# Side-chain swaps in a minibinder against an anti-sigma factor antagonist

The target is an anti-sigma factor antagonist from Actinomycetes, possibly a single domain of the full protein.

Target sequence: MPNTFHCPLHVQREVDGLAVVVRAFGELDQDSVAQLSNELEVALAMATSPFPVVADLSGVTFFGSAGLNELLVRQRQARSARVPFRVVAAHRIVLRPIEASGLEQVLELYPDVDQALAAGHSGRTAG

Starting binder sequence: NIYMEFIDEGRAAVRALPLEEEDREDLFDFLDIFEEGVRRHGTVPIDVQIIFVERLRELYIKSLEANQ

Predicted starting complex, target first:
């Protein structure tokens, strides 16, 4: 029986100045990844370069191949749109798959949202 | 199915190649993540399979350079 009504993932989108933060809570798998994908797609479309889109995965409790693929797809989209795409991952459940796959070489990883928002932006008074 | 064949072949390659211990552990963990995806959903995205192959090649080259 599919779990469409009992989806284990909750995703919320918020703005911080001109940056967009998308937060995910719960299990990120093949059945739930569309919720994150939809919100990241919206976030990247509404983003105002050079302000980042931040994917906050600190509340994620399962992260596997579907999550890896989603991050790769959104990194590619963000690169094409010239929008900084930053990923918050502090828990081993998310960090370990990223490290095992070597994706930390292509993803901008931060331990929390504050650092993700502050990173790479040299003109802090301008942003 | 074809995804489990990929995973089995991947494990055999990781076992056979002269990889550094930490890198071998990483690649086995990567394949375990694939297997969980196959168990849950029957499939693994093609782009993720490509990432594994490229990562294996990269770590193998690294091991050859470390022995020079």
């Amino acid at each position: 029986m599919p779990n469409t009504f009992h989806c284990p993932l909750h995703v919320q989108r918020e703005v911080d100045g001109l940056a967009v933060v998308v937060r995910a809570f719960g299990e990120l798998d093949q059945d739930s990844v569309a919720q994150l994908s939809n919100e990241l797609e919206v976030a990247l479309a509404m983003a105002t370069s050079p302000f980042p889109v931040v994917a906050d995965l600190s509340g994620v409790t399962f992260f596997g191949s579907a999550g890896l693929n989603e991050l790769l797809v959104r990194q590619r989209q963000a690169r094409s749109a010239r929008v900084p795409f930053r990923v918050v991952a502090a828990h081993r459940i998310v960090l370990r798959p990223i490290e095992a796959s070597g994706l930390e070489q292509v993803l901008e990883l931060y331990p929390d949202v504050d650092q993700a928002l502050a990173a790479g932006h040299s003109g802090r008074t301008a942003g | 199915n074809i995804y489990m064949e990929f995973i089995d072949e991947g494990r055999a390659a990781v076992r056979a190649l002269p990889l550094e211990e930490e890198d071998r552990e990483d690649l086995f963990d990567f394949l375990d993540i694939f297997e969980e995806g196959v168990r849950r959903h029957g499939t693994v995205p093609i782009d993720v399979q490509i990432i594994f192959v490229e990562r294996l090649r990269e770590l193998y080259i690294k091991s050859l350079e470390a022995n020079q």

The site on the target combines nonpolar side chains, including Phe62, Leu68, Leu72 and Ala100, with polar ones such as Asn69 and Ser101. Glu27, Asp29, Arg76 and Arg96 supply charges.

The binder is a helical protein of 68 residues, and each step applies one or more swaps to the best design so far. All structures and effects on binding described here are computed predictions, with no laboratory measurement behind them.

## Step 1: V48H

Binder Val48, in helix 3, becomes a larger, more polar histidine. The starting design cannot be placed reliably on the target, so none of its residues has known contacts. The variant is predicted to bind more weakly, and its placement is also uncertain.

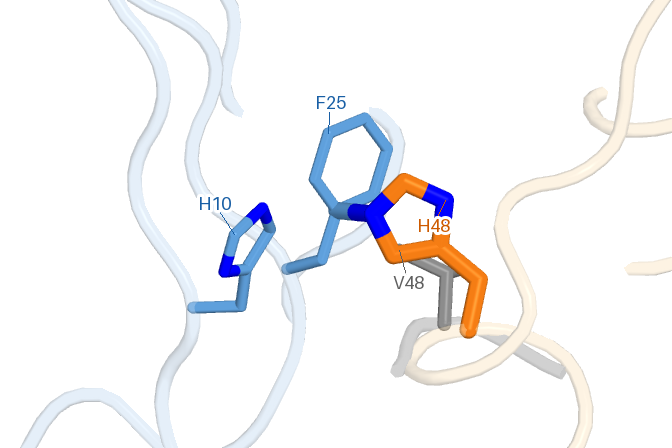
V48H near target His10 and Phe25, with the old binder laid onto the new pose, the old side chain gray, the new one orange and target residues blue. Only one of the repeated predictions is pictured each time, with dashes for its possible hydrogen bonds; some don't hold up in repeat predictions, and the text doesn't count them.

## Step 2: E36K

Lysine reverses the charge of binder Glu36 in helix 2. Predicted affinity is essentially unchanged, and the swap is not kept. With the pose still unsettled, this says little about which charge suits the position.

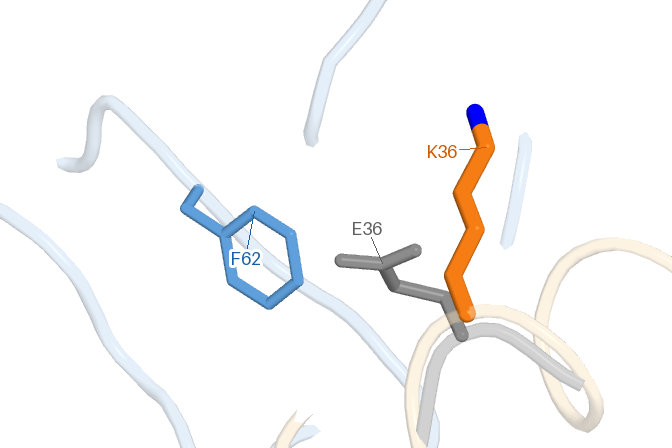
E36K beside target Phe62.

## Step 3: F34Q

The aromatic ring of binder Phe34, in helix 2, gives way to a polar glutamine. The calculation disfavors the swap. No dependable contacts explain this, though losing a nonpolar side chain might loosen the binder's own core.

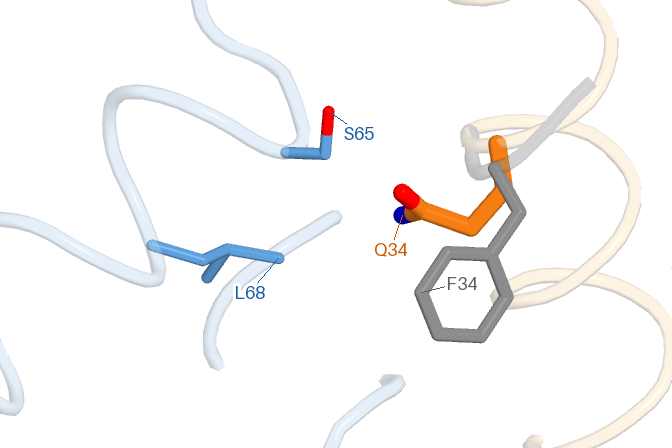
F34Q with target Ser65 and Leu68.

## Step 4: E25Q+V48D

This pair removes a negative charge at binder Glu25, in helix 2, and adds one at Val48. Predicted affinity falls. The binder remains poorly located, and the effects of the two swaps cannot be separated.

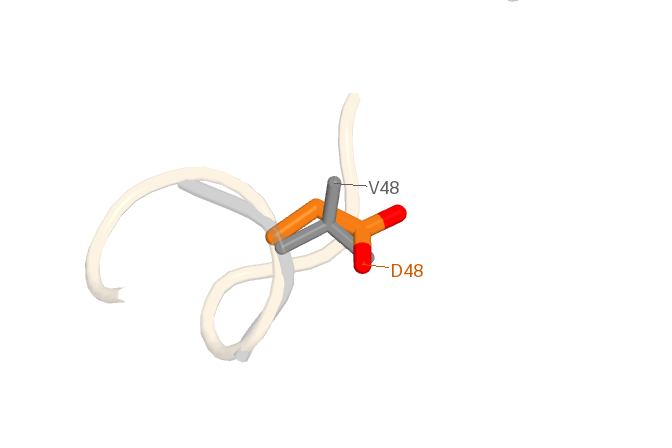
V48D, with the old binder laid onto the new pose and no target residue close enough to draw.

## Step 5: V48N

Binder Val48 becomes asparagine, which is similar in size but polar. The variant is predicted to bind more weakly, and there is no trustworthy pose to show why.

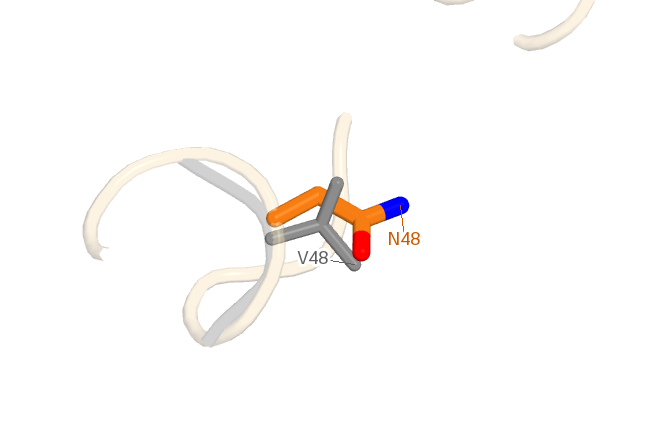
V48N, with the old binder overlaid on the new pose and no target residue nearby.

## Step 6: E36G+R40M

In the binder's helix 2, Glu36 loses its side chain and Arg40 becomes an uncharged methionine. The pair is disfavored by the calculation, and its contacts are uncertain. Glycine tends to destabilize helices, but either swap could be responsible.

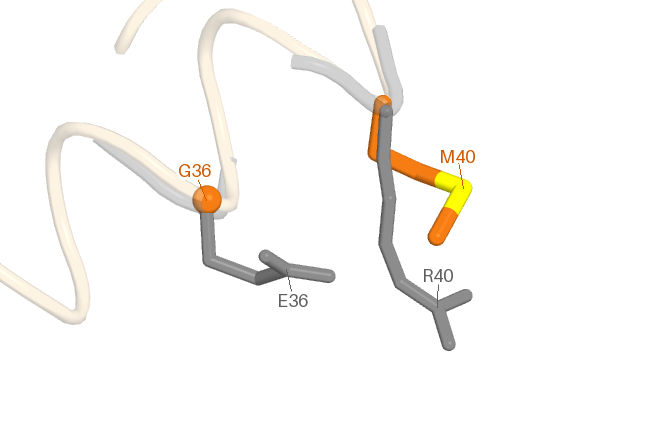
E36G+R40M, with the old binder overlaid on the new pose and no target residue in range.

## Step 7: F30W+R40Y

Binder Phe30 grows into tryptophan and Arg40 becomes tyrosine, adding aromatic bulk to helix 2. Weaker binding is predicted. No clear binding mode emerges, so the cause stays open.

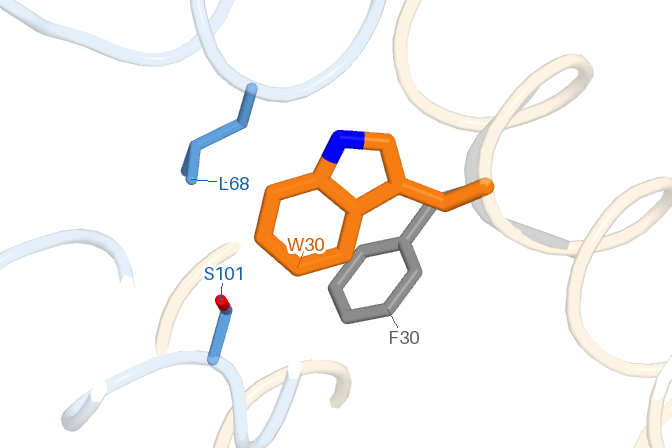
F30W near target Leu68 and Ser101, with the old binder laid onto the new pose.

## Step 8: P45T+V48Q

Threonine replaces Pro45 in a binder loop, and glutamine replaces Val48. Predicted affinity falls, again without a reliable pose. Histidine, aspartate, asparagine and glutamine at position 48 have all appeared in disfavored variants. This suggests a preference for a nonpolar side chain, although two came with other swaps.

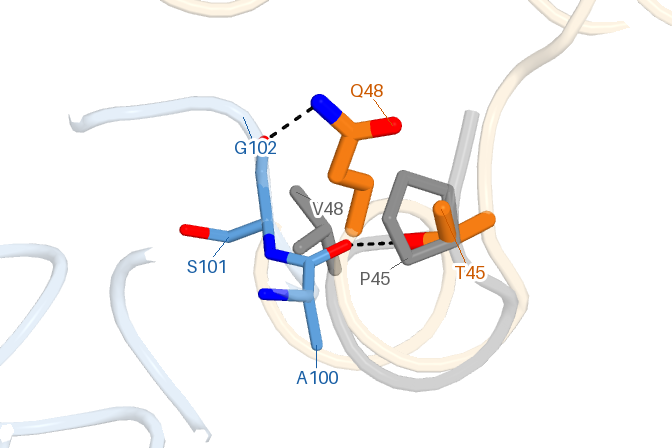
P45T+V48Q near target Ala100, Ser101 and Gly102, with the old binder laid onto the new pose.

## Step 9: D29N

Binder Asp29, in helix 2, becomes asparagine, keeping its shape but losing its charge. The calculation disfavors this variant. The charge may matter, but the placement is too doubtful to identify a partner.

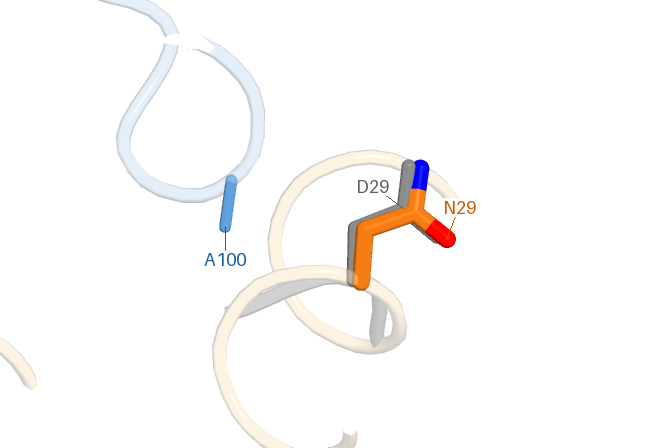
D29N near target Ala100, with the old binder overlaid on the new pose.

## Step 10: F30N

A small, polar asparagine takes the place of binder Phe30. The variant is predicted to bind more weakly, with no firm contacts to explain the loss. The starting sequence remains the best design so far.

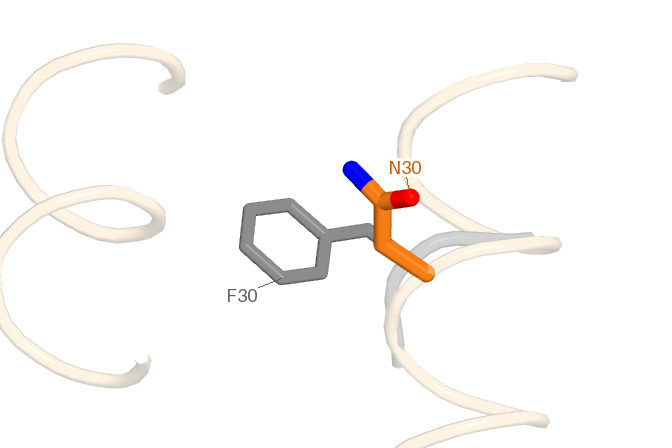
F30N, with the old binder overlaid on the new pose and no target residue near enough to show.

## Step 11: I51L

Binder Ile51, in helix 3 and with no known target partner, becomes its isomer leucine. Predicted affinity rises sharply, and this becomes the best design so far.

The binder now takes a well-defined position, with Leu51 resting against target Leu72, Ser101 and Leu103. Leucine branches one carbon farther from the backbone than isoleucine and generally suits helices better. Its shape probably fits this largely nonpolar patch more closely, a reminder that residues of equal size are not always interchangeable.

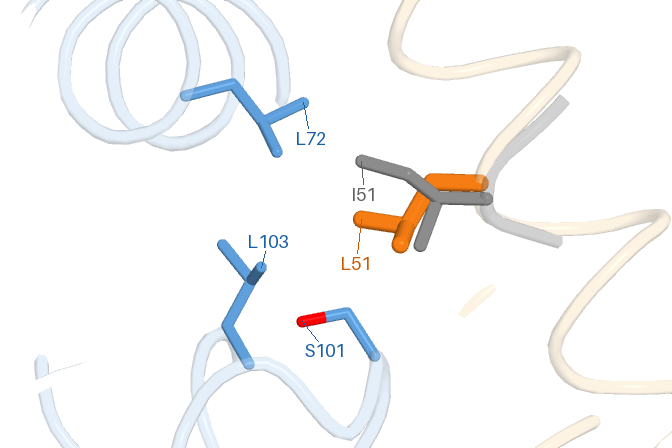
I51L with target Leu72, Ser101 and Leu103.

## Step 12: R55I

Binder Arg55, one helical turn beyond Leu51, lies against target Ser101 and Gly102 and is swapped for isoleucine. The variant is predicted to bind far more weakly, so arginine stays.

The defined pose disappears. A short, branched side chain probably cannot reach across the end of the target helix as arginine does, and it offers no polar group to the backbone there.

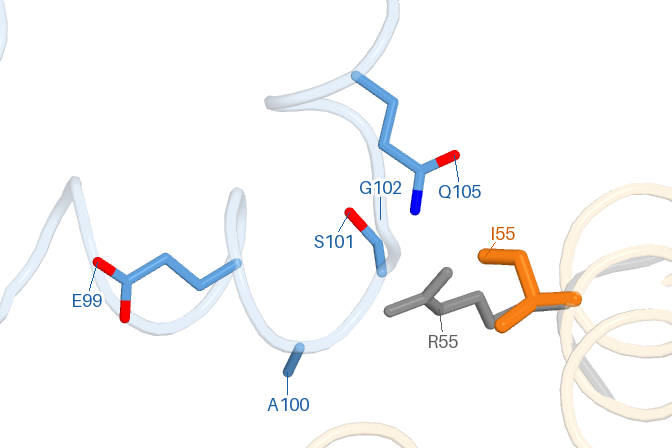
R55I laid onto the earlier design's pose, near target Glu99, Ala100, Ser101, Gly102 and Gln105.

## Step 13: F30Y

Binder Phe30 sits against target Ala100 and Ser101, and tyrosine adds a hydroxyl to its ring. The calculation strongly disfavors the swap, and it is dropped.

The binder's placement becomes uncertain again. The hydroxyl may lack room or a hydrogen-bonding partner. A snug, nonpolar space would also fit the earlier results with asparagine and tryptophan, though both lacked Leu51 and tryptophan came with a second swap.

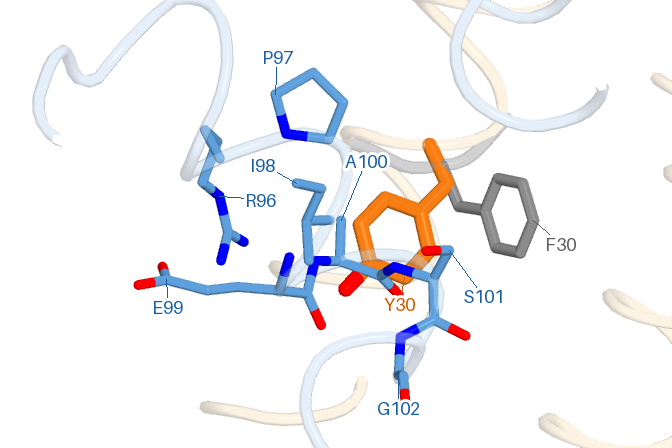
F30Y laid onto the earlier design's pose, beside target residues Arg96 through Gly102.

## Step 14: P45T

Binder Pro45, which touches target Asn69, becomes threonine, this time alone. Predicted affinity falls steeply, and proline is retained.

Thr45 keeps the contact with Asn69 and adds a hydrogen bond to it. Elsewhere, binder Arg40 gains a salt bridge to target Glu27, while binder Val48 loses its contact with target Leu68. Proline's rigidity may hold the loop so that Val48 sits against the target. Added polar contacts do not guarantee a gain.

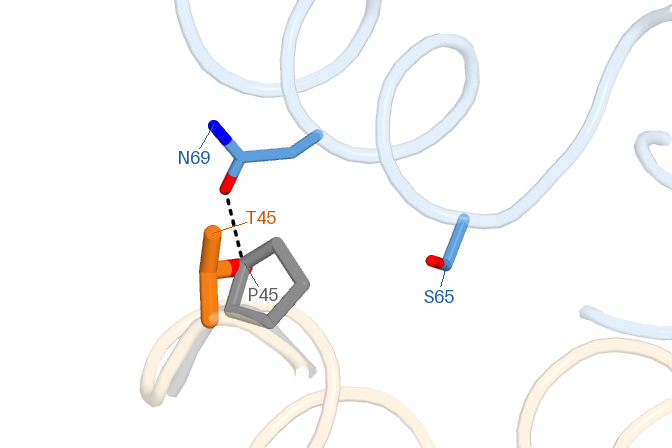
P45T with target Ser65 and Asn69.

## Step 15: H41N+D47N

Binder His41, in helix 2, touches target Asp29 and Gln30, while binder Asp47, in helix 3, forms a salt bridge with target Arg76. Both become asparagine. The variant is predicted to bind more tightly, and the pair joins I51L in the best design so far.

Asn41 keeps only the contact with Gln30, and Asn47 trades the salt bridge for a hydrogen bond to target Asn69. Binder Arg40 gains a salt bridge to target Glu27, but that also happened with P45T, so it is not sufficient alone. The neutral amides may fit these polar surroundings better, though neither can be credited separately.

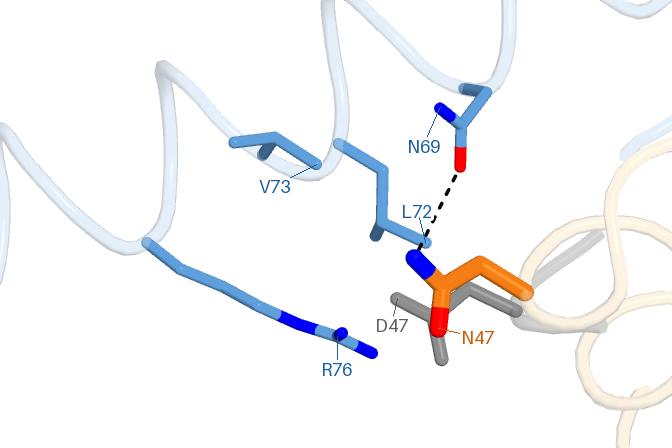
D47N with target Asn69, Leu72, Val73 and Arg76.

## Step 16: F34L

Binder Phe34, which has no consistent contact with the target, becomes leucine. The swap is favored by the calculation and is carried forward.

Leu34 only grazes target Ser65, while binder Leu51 regains the contact with target Leu72 seen in step 11. The benefit may be indirect, with a smaller side chain letting the helices settle closer to the target. Glutamine was disfavored here in the starting design, so staying nonpolar probably matters too.

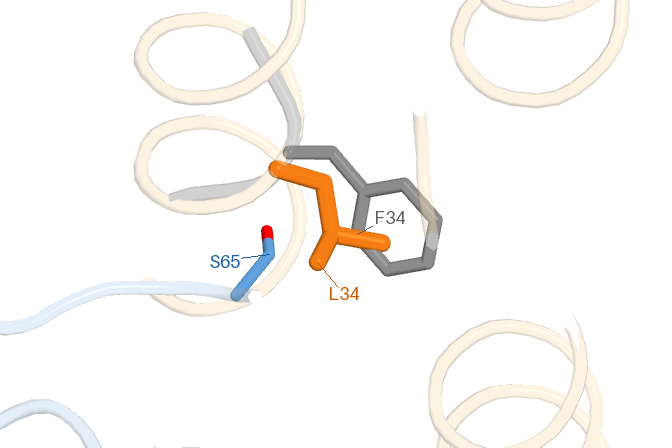
F34L beside target Ser65.

## The design with F34L+H41N+D47N+I51L

The best design overall carries these four swaps and is predicted to bind far more tightly than the start, with a confidently modelled interface.

Final binder sequence: NIYMEFIDEGRAAVRALPLEEEDREDLFDFLDILEEGVRRNGTVPINVQILFVERLRELYIKSLEANQ

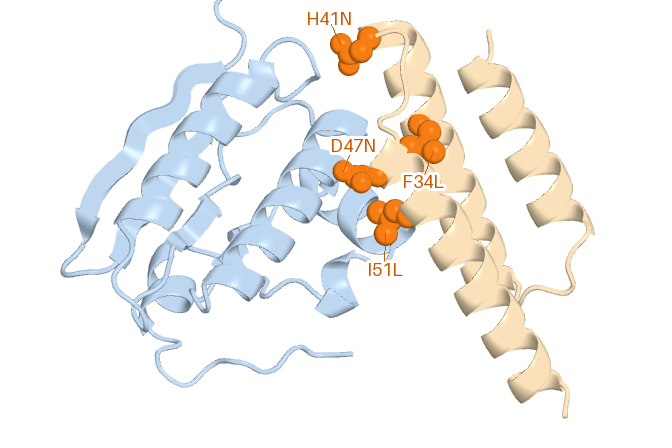
The whole final complex, with the target pale blue, the binder pale orange and side chains that differ from the start as orange spheres.

## What this target wants from a binder

The predictions favor a closely fitted nonpolar center built from helices 2 and 3. Binder Leu51, the source of the largest predicted gain, meets target Leu72 and Ser101. Binder Phe30 covers target Ala100 and Ser101, and binder Val48 lies on target Leu68 and Asn69. Flanking these, the calculation prefers a rigid proline at position 45, against target Ser65 and Asn69, and a long arginine at 55, against target Ser101 and Gly102. Leucine suits position 34, which has little direct contact.

Around that center, the predictions favor asparagines at binder positions 41 and 47, tested only as a pair, which form hydrogen bonds with the backbone of target Gln30 and with target Asn69. The modelled charges are complementary: binder Asp26 and Asp29 pair with target Arg96, and binder Arg40 pairs with target Glu27 and Asp29. Binder Ile33 also rests on target Gly64 and Pro97, and binder Glu36 and Arg40 on target Phe62, although the steps do not establish how much these contacts contribute.

The predictions argue most strongly against tyrosine at 30, threonine at 45 and isoleucine at 55. With less structural support, they also disfavor polar residues at 34 and 48, asparagine at 30 and loss of the charge at 29. Overall, they favor preserving the nonpolar fit over adding a polar contact that disturbs it.